Client: The target is an ECF-subfamily RNA polymerase sigma-70 factor from Flavobacteriaceae, possibly just one domain of it.

Target sequence: MESKVIDHLFRHHSGKMVSVLTRIFGLAHLEVIEDAVQDTFIQASISWRHKQPDNPEAWLTQAAKNRVLDIFRKLKS

Starting antibody Fv, numbered sequentially along each chain: VH: QVHLVQSGAEVKEPGSSVTVSCKASGGSFSRLAISWVRQAPGQGLEWMGGIYVRFGKVTSAQRFQGRVTFTADESTTTVYMDLSSLRSDDTAVYYCARLSRRGSGSRPGDLVETLDSWGQGTLVTVSS VL: EIVMTQSPATLSLSSGERATLSCRASRSDDGYIAWYQQKPGQAPRLLIYDASTLATGFSARFAGSGSGTEFTLTISSLQSEDSAIYYCQQLRFLGPYTFGQGTKVEIK

Here is the predicted structure of the unmutated complex.
Amino acid sequence: MESKVIDHLFRHHSGKMVSVLTRIFGLAHLEVIEDAVQDTFIQASISWRHKQPDNPEAWLTQAAKNRVLDIFRKLKS
Amino acid sequence: QVHLVQSGAEVKEPGSSVTVSCKASGGSFSRLAISWVRQAPGQGLEWMGGIYVRFGKVTSAQRFQGRVTFTADESTTTVYMDLSSLRSDDTAVYYCARLSRRGSGSRPGDLVETLDSWGQGTLVTVSS
Amino acid sequence: EIVMTQSPATLSLSSGERATLSCRASRSDDGYIAWYQQKPGQAPRLLIYDASTLATGFSARFAGSGSGTEFTLTISSLQSEDSAIYYCQQLRFLGPYTFGQGTKVEIK
């Protein structure tokens, strides 16, 4: 059940997430943003097995933003 | 560019298990996702499943669930497929292929998964 | 379960002819379509992804099209090196990644 929801969101929402994050972080970071978005969907496939969040699209966007920030922090280290 | 090099051909007895290795070079191993596809002699391609290395997330086709296992070893940059309870109809060439993400040409920003780099294949023969 | 059906099974044409290969999905809107070329004794090569985007290293003679349940691969002027088996595939996030049974293209 969760896998069908996540596949639907990947097909229909991942592009919007990339677009939103590109506006926040800049087009120069597109590869990092694409990696972070896919990582977020894989993490959702693990985390949502039992219960998906009340607002899945907002959860995904915030998680991907946090993932981009984590990547930048690791690059600065 | 990722290069995938697989282990050599194997001859196996029915009921035994086989491990096929897929060594990756080039690129970041932790970001790698590998699918496994087999092809019986004279037959088409059959997706078996795969692994997203970073998360250890495994997927498998329903017909192989319970018989196939995918693992990754970061220290050797190698992914493994283990197939158990071999039968003569498991005789096939087994391919590993990189599952990569790409931007969509039809919708900028969208992510599309593809099998864009393939290993050379490993013949597994299960004696009858 | 998605079934990918290719037609014809074999396509025998003369050099220079236009080849048209069909791929039909049993359901619409399920994932993304790719095409692969496989020559004897070789691994498959990614040819087309996202239904119509040509992969690096292939001639513009190859074109993919289609949407919903009907997809087409066209080879505009068949060359001898195009003799191969062509597979369509539907990729869904986290699987399944379902292949069609293939279309063999050969030169008369």
């Amino acid at each position: 059940m969760e896998s069908k929801v996540i596949d639907h969101l990947f097909r229909h929402h991942s592009g919007k997430m990339v677009s939103v994050l590109t506006r926040i972080f800049g087009l120069a970071h597109l590869e990092v943003i694409e990696d972070a978005v896919q990582d977020t969907f894989i993490q959702a496939s693990i985390s949502w097995r039992h219960k998906q969040p009340d607002n899945p699209e907002a959860w995904l966007t915030q998680a991907a933003k946090n993932r981009v920030l984590d990547i930048f922090r690791k690059l600065k280290s | 560019q990722v290069h995938l090099v697989q282990s050599g051909a194997e001859v196996k007895e029915p009921g035994s298990s086989v491990t096929v290795s897929c060594k990756a070079s080039g690129g970041s191993f932790s970001r790698l996702a590998i699918s496994w596809v087999r092809q019986a002699p004279g037959q088409g391609l059959e997706w078996m499943g795969g692994i997203y290395v970073r998360f250890g997330k495994v997927t498998s086709a329903q017909r192989f669930q319970g018989r196939v296992t995918f693992t990754a070893d970061e220290s050797t940059t190698t992914v493994y497929m283990d197939l158990s309870s071999l039968r003569s109809d498991d005789t096939a060439v087994y391919y590993c292929a990189r599952l990569s993400r790409r931007g969509s040409g039809s919708r900028p920003g969208d992510l599309v998964e593809t099998l864009d780099s393939w290993g050379q294949g490993t013949l597994v023969t299960v004696s009858s | 379960e998605i079934v990918m059906t290719q037609s014809p099974a074999t396509l025998s044409l003369s050099s220079g002819e236009r080849a048209t290969l069909s791929c039909r999905a049993s359901r619409s809107d399920d994932g993304y379509i790719a095409w692969y070329q496989q020559k004897p004794g070789q691994a498959p090569r990614l040819l087309i992804y996202d239904a119509s985007t040509l992969a690096t290293g292939f001639s513009a003679r190859f074109a993919g099209s289609g949407s919903g349940t009907e997809f087409t691969l066209t080879i505009s002027s068949l060359q001898s090196e195009d003799s191969a088996i062509y597979y369509c595939q539907q990729l869904r996030f986290l699987g399944p990644y379902t292949f069609g049974q293939g279309t063999k293209v050969e030169i008369k």

Consultant: Everything I say about structure and binding comes from computational prediction, not from measurement.

Client: What does VH G109F, in CDR-H3, do?

Consultant: Predicted affinity rises. The glycine only grazes the target's S14, G15 and V18, whereas the phenylalanine lies against V18, S19, T22 and L30. Giving this partly nonpolar patch a side chain to cover probably accounts for the gain. VH R31, L111 and E113 also pick up packing contacts, although VH R101 loses its salt bridge to target D35 and VH E113 its hydrogen bond to target Q38. This design becomes the parent, the one on which further substitutions are made.

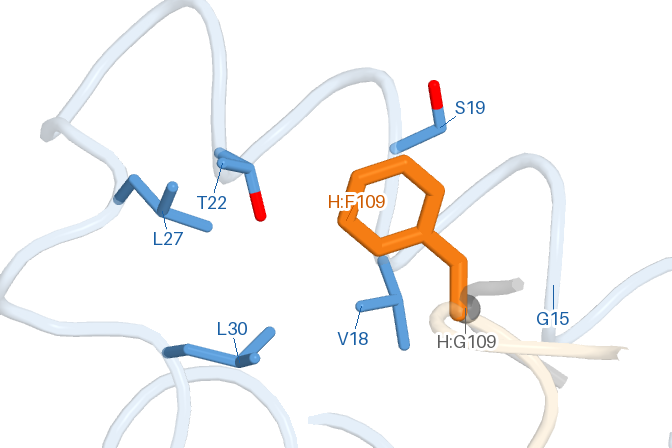
VH G109F near target G15, V18, S19, T22, L27 and L30, with the old side chain gray, the new one orange and the target's residues blue. The close-ups each come from a single predicted structure, whose polar contacts are dashed; the text goes by what most predictions agree on, which may be fewer bonds.

Client: And its neighbor, with VH D110S?

Consultant: Predicted affinity is lower than the parent's, so D110 stays. Aspartate and serine both just brush target G15, and the contacts don't explain the drop.

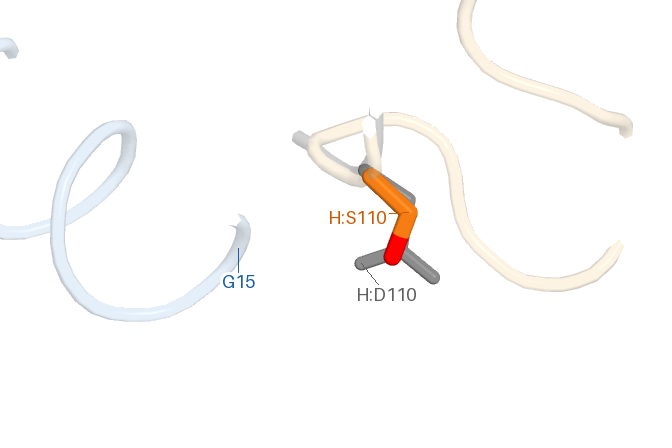
VH D110S beside target G15.

Client: How does VL R92S fare, in CDR-L3?

Consultant: Predicted affinity is about the same. The arginine forms a salt bridge with target D7, which the short serine scarcely reaches. That charge pair seems to add little, as often happens when water competes for both partners. The parent keeps R92.

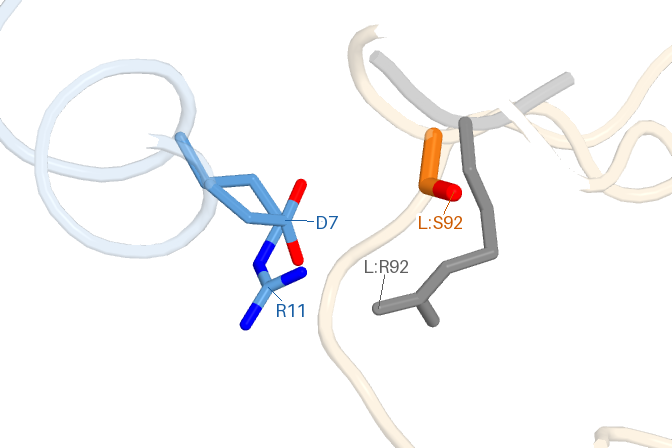
VL R92S with target D7 and R11.

Client: What about VH R102Q, in CDR-H3, together with VL R92W?

Consultant: With that pair, predicted affinity falls. VH R102 rests against target E34 and forms salt bridges with E34 and D35, while the neutral glutamine makes no lasting contact. VL W92 leans on target D7 but cannot pair with its charge. VH R101 regains its bridge to D35, and VL R27 comes near the similarly positive target K4.

Since serine is tolerated at VL 92, I suspect the loss of positive charge beside E34 and D35, but the bulky tryptophan could also be responsible. Neither substitution is kept.

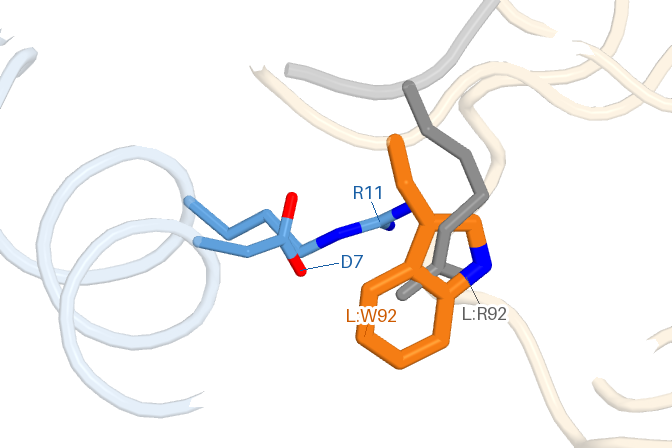
VL R92W with target D7 and R11.

Client: What happens with VH D110E?

Consultant: Predicted affinity is lower. The longer glutamate skims target R11 and S14 as well as G15 without making a firm interaction, and VL D30 loses a hydrogen bond to target H12. Keeping the negative charge is apparently not enough. As serine also does worse, aspartate's particular shape may help arrange the loop, though the contacts don't show this. The parent retains D110.

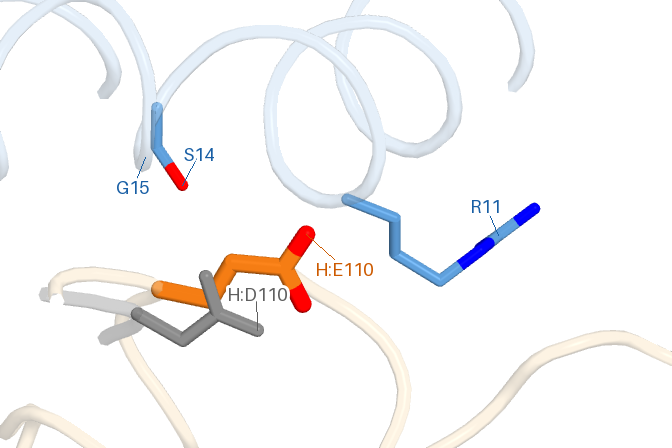
VH D110E with target R11, S14 and G15.

Client: Take VH Y52F and VH R54K together, both in CDR-H2.

Consultant: This design has a higher predicted affinity, and it becomes the parent. Locally, little changes. Phenylalanine sits against target I42 as tyrosine does, and lysine keeps both the salt bridge to target D39 and the proximity to the positive target R67. Elsewhere, VH R31 gains a salt bridge to D39, while VH L111 leaves target S14 and VL D30 loses its hydrogen bond to target H12.

A ring without a hydroxyl may suit the nonpolar I42, or the new bridge may help. I can't divide the credit between the substitutions.

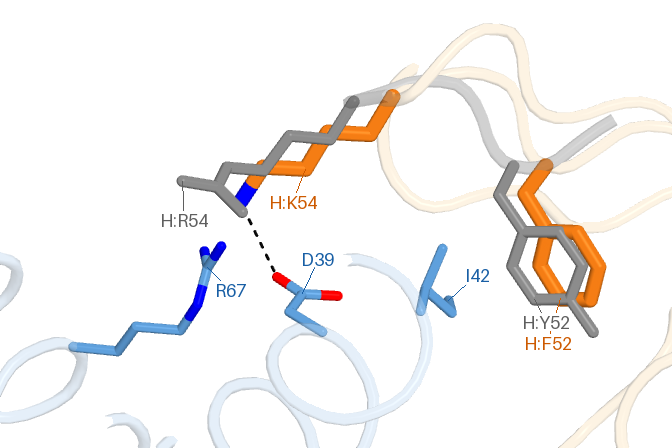
VH Y52F and R54K with target D39, I42 and R67.

Client: What does VL L94D do in CDR-L3?

Consultant: It lowers predicted affinity. The leucine lightly touches target S45, and the aspartate is in similarly faint contact with S45 and D7. Bringing a carboxylate near the acidic D7 is plausibly unfavorable. The effects also spread: VH F55 leaves target I46, VH K57 leaves I42, and VH E113 loses a salt bridge to R11. New contacts from VH K57 to target S45, VH L111 to S14 and VL D30 to H8 apparently don't compensate. L94 stays.

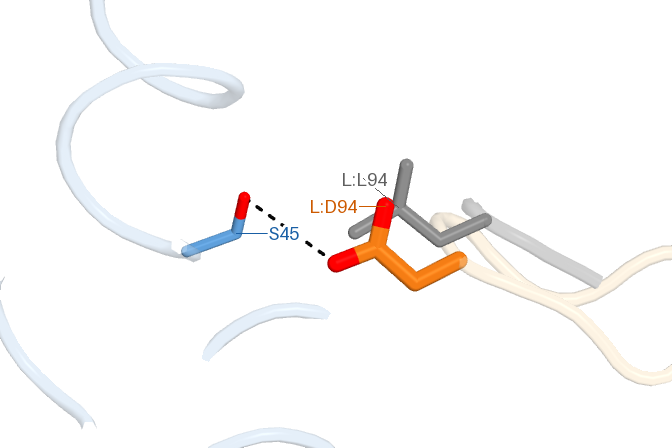
VL L94D beside target S45.

Client: How about VH E113F, in CDR-H3?

Consultant: Predicted affinity rises, and this is the new parent. The glutamate lies against target F10 and forms a salt bridge with R11. Phenylalanine gives up the bridge and contacts both F10 and Q38. An aromatic ring is probably a better neighbor for F10 than a carboxylate, which is costly to shield from water.

Meanwhile VH R101 moves from F10 to a salt bridge with target E34, and VH K57 gains a hydrogen bond to S45. These shifts may contribute too, even though VH F55 loses touch with target Q43 and I46.

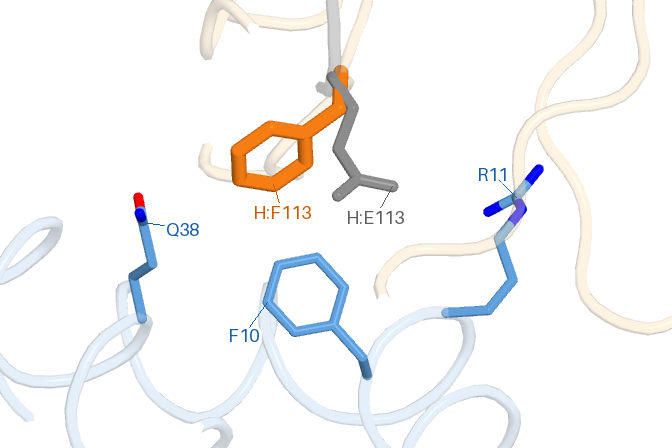
VH E113F with target F10, R11 and Q38.

Client: Does VL G31A, in CDR-L1, change anything?

Consultant: Predicted affinity holds roughly steady. This position hydrogen-bonds to target R11 through its backbone, which alanine does as well as glycine. VL F93 gains a contact with target F41, without evident benefit. The parent keeps glycine.

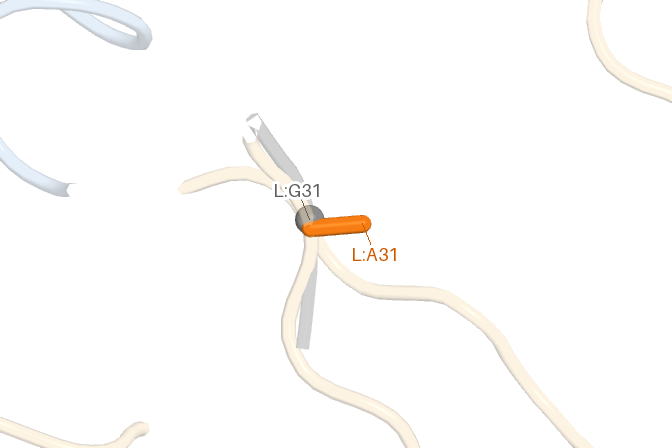
VL G31A, with no target residue close enough to be drawn.

Client: And VH R107N, in CDR-H3, combined with VL R92L?

Consultant: There is no real change in predicted affinity. VH R107 sits near target R11, where their positive charges could repel, and asparagine has no persistent contact. At VL 92, the arginine in this parent simply rests against target D7, and leucine does likewise. VH F55 gains contact with target I46, VL L94 with S45, and the backbone of VL F93 bonds to D7. Either both substitutions matter little or their effects cancel, and neither is carried forward.

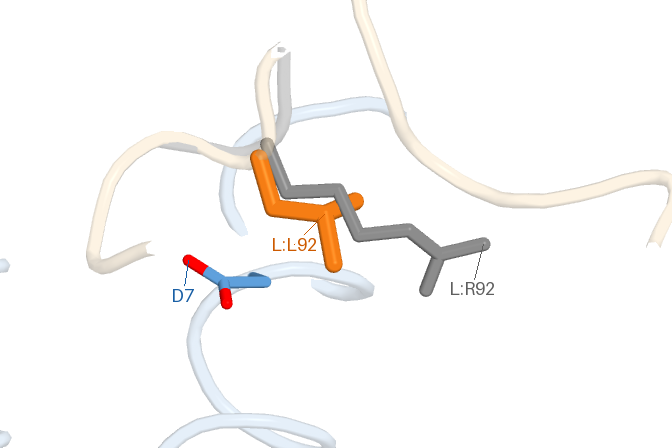
VL R92L beside target D7.

Client: What comes of VH F55P in CDR-H2 with VH F113G in CDR-H3?

Consultant: Predicted affinity falls. VH F55 covers target D39 and I42, while proline reaches only I42. Glycine at VH 113 gives up the ring's contacts with target F10 and Q38. The antibody also settles in a different position: VH K54 loses its salt bridge to target D39, VH R101 trades E34 for D39 and Q38, and VH R102 pairs with E31.

Removing both rings probably costs packing, and proline and glycine can each alter a loop's shape. Their separate effects are unknown, and the parent keeps both phenylalanines.

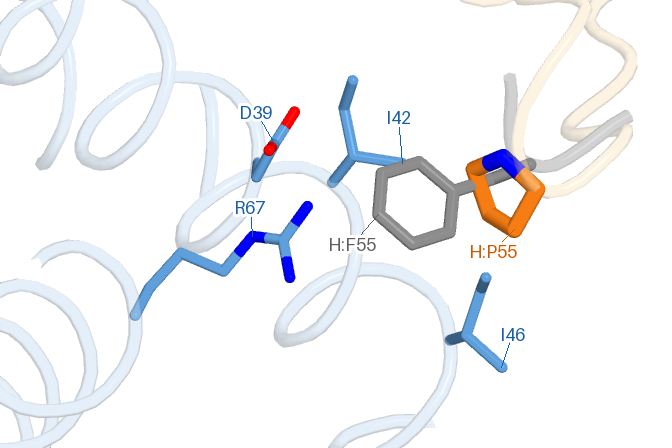
VH F55P with target D39, I42, I46 and R67.

Client: What about VH R107S on its own?

Consultant: Predicted affinity is essentially unchanged. Serine removes the positive charge near target R11 and makes no stable contact itself, while VH R101 adds a hydrogen bond to the backbone of target E31. Together with the asparagine design, this suggests that any repulsion from R107 is minor. The parent stays as it is.

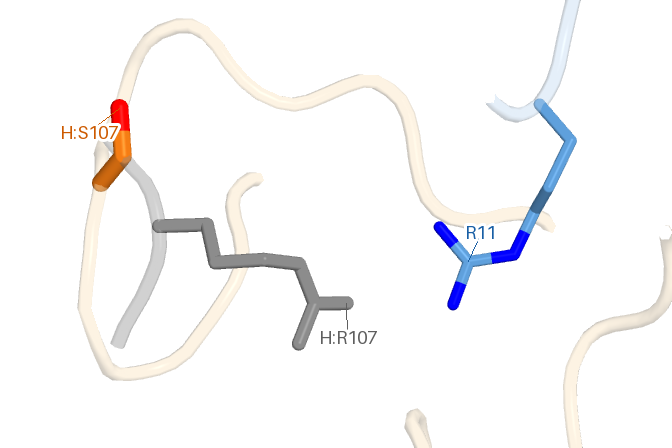
VH R107S beside target R11.

Client: How does VL G95R, in CDR-L3, compare with the parent?

Consultant: Its predicted affinity is lower. The glycine hardly meets target D7. Arginine lies along target S3, K4 and D7, forming both a salt bridge and a backbone hydrogen bond with D7. VL F93 also gains contacts with target I6 and F41, and VL R27 moves away from K4, though VL L94 comes off D7.

These mostly favorable-looking changes don't explain the result. The loop may need glycine's flexibility, or the arginine may be poorly placed beside the positive K4. G95 is retained.

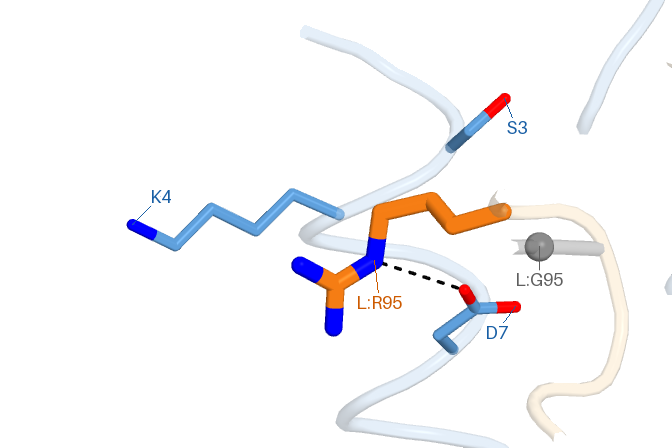
VL G95R with target S3, K4 and D7.

Client: What is the effect of VH F109H?

Consultant: Predicted affinity stays about level. In this parent, the phenylalanine spreads across target V18, S19, T22, L27 and L30, whereas histidine keeps only V18. So the broad coverage seems dispensable, and the advantage over glycine may come from having a ring against V18, or from a less flexible backbone. F109 remains in the parent.

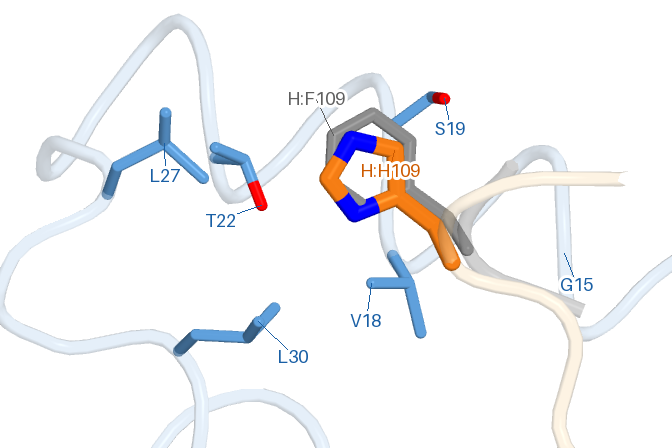
VH F109H with target G15, V18, S19, T22, L27 and L30.

Client: And VH K54R with VH K57L, both in CDR-H2?

Consultant: Predicted affinity falls sharply. Arginine at VH 54, like lysine, pairs with target D39 and lies near R67. Leucine at VH 57 still touches target I42 but cannot make lysine's hydrogen bond to S45. New contacts from VH F55 to target Q43, and from VL F93 to I6 and D7, don't offset this.

The lost bond and charge at VH 57 may matter, as may the return to arginine at VH 54. Neither is tested alone, and the contacts hardly explain so large a drop. Both lysines stay.

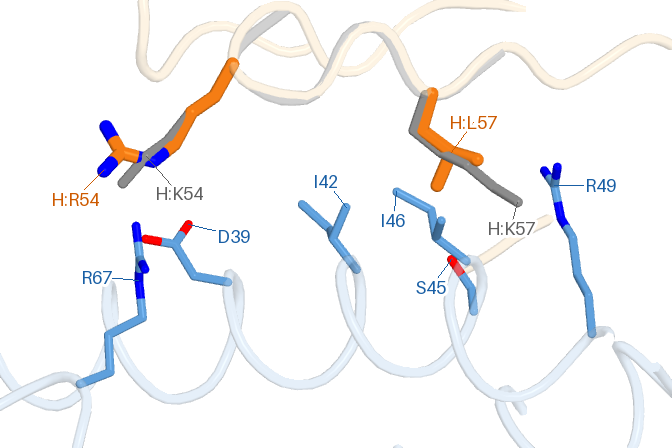
VH K54R and K57L with target D39, I42, S45, I46, R49 and R67.

Client: Which design is best overall?

Consultant: The one carrying VH Y52F, R54K, G109F and E113F, with VL unchanged. Its predicted affinity is far higher than the starting design's, and its interface is modelled with confidence.

Its sequence is: VH: QVHLVQSGAEVKEPGSSVTVSCKASGGSFSRLAISWVRQAPGQGLEWMGGIFVKFGKVTSAQRFQGRVTFTADESTTTVYMDLSSLRSDDTAVYYCARLSRRGSGSRPFDLVFTLDSWGQGTLVTVSS VL: EIVMTQSPATLSLSSGERATLSCRASRSDDGYIAWYQQKPGQAPRLLIYDASTLATGFSARFAGSGSGTEFTLTISSLQSEDSAIYYCQQLRFLGPYTFGQGTKVEIK

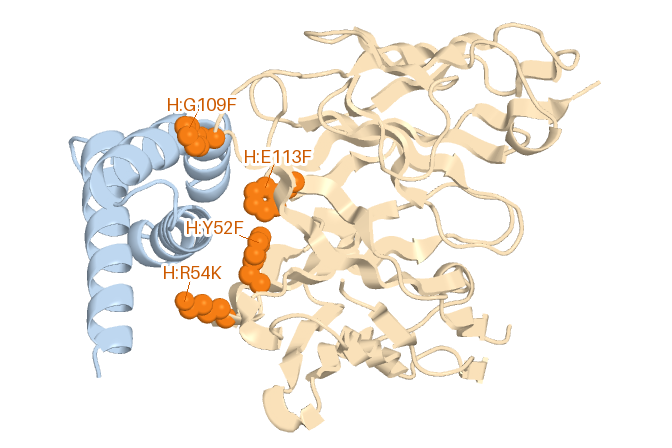
The whole final complex, with the target pale blue, the binder pale orange and the side chains that differ from the start as orange spheres.

Client: So what does this target want from a binder?

Consultant: The predictions favor rings and nonpolar side chains against its helices. That means phenylalanine at VH 113 by target F10 and Q38, and a ring at VH 109 by V18, where histidine does about as well as phenylalanine. VH L111 covers target F10, V18, E34 and V37, while VH F52, VH F55 and VL F93 gather around I42.

They also favor positive residues facing the acidic E34, D35 and D39, supplied by VH R31, K54, R101 and probably R102, with VH K57 bonding to target S45. VL D30, G31 and Y32 hold the region around target H8, R11 and H12. Support for many of these comes only from modelled contacts or paired substitutions.

VL 92 and VH 107 look tolerant, and VL 31 accepts alanine. The predictions argue against serine or glutamate in place of VH D110, aspartate at VL 94 near target D7, and arginine at VL 95, despite its extra contacts. They also disfavor VH R102Q with VL R92W, VH F55P with F113G and, most strongly, VH K54R with K57L.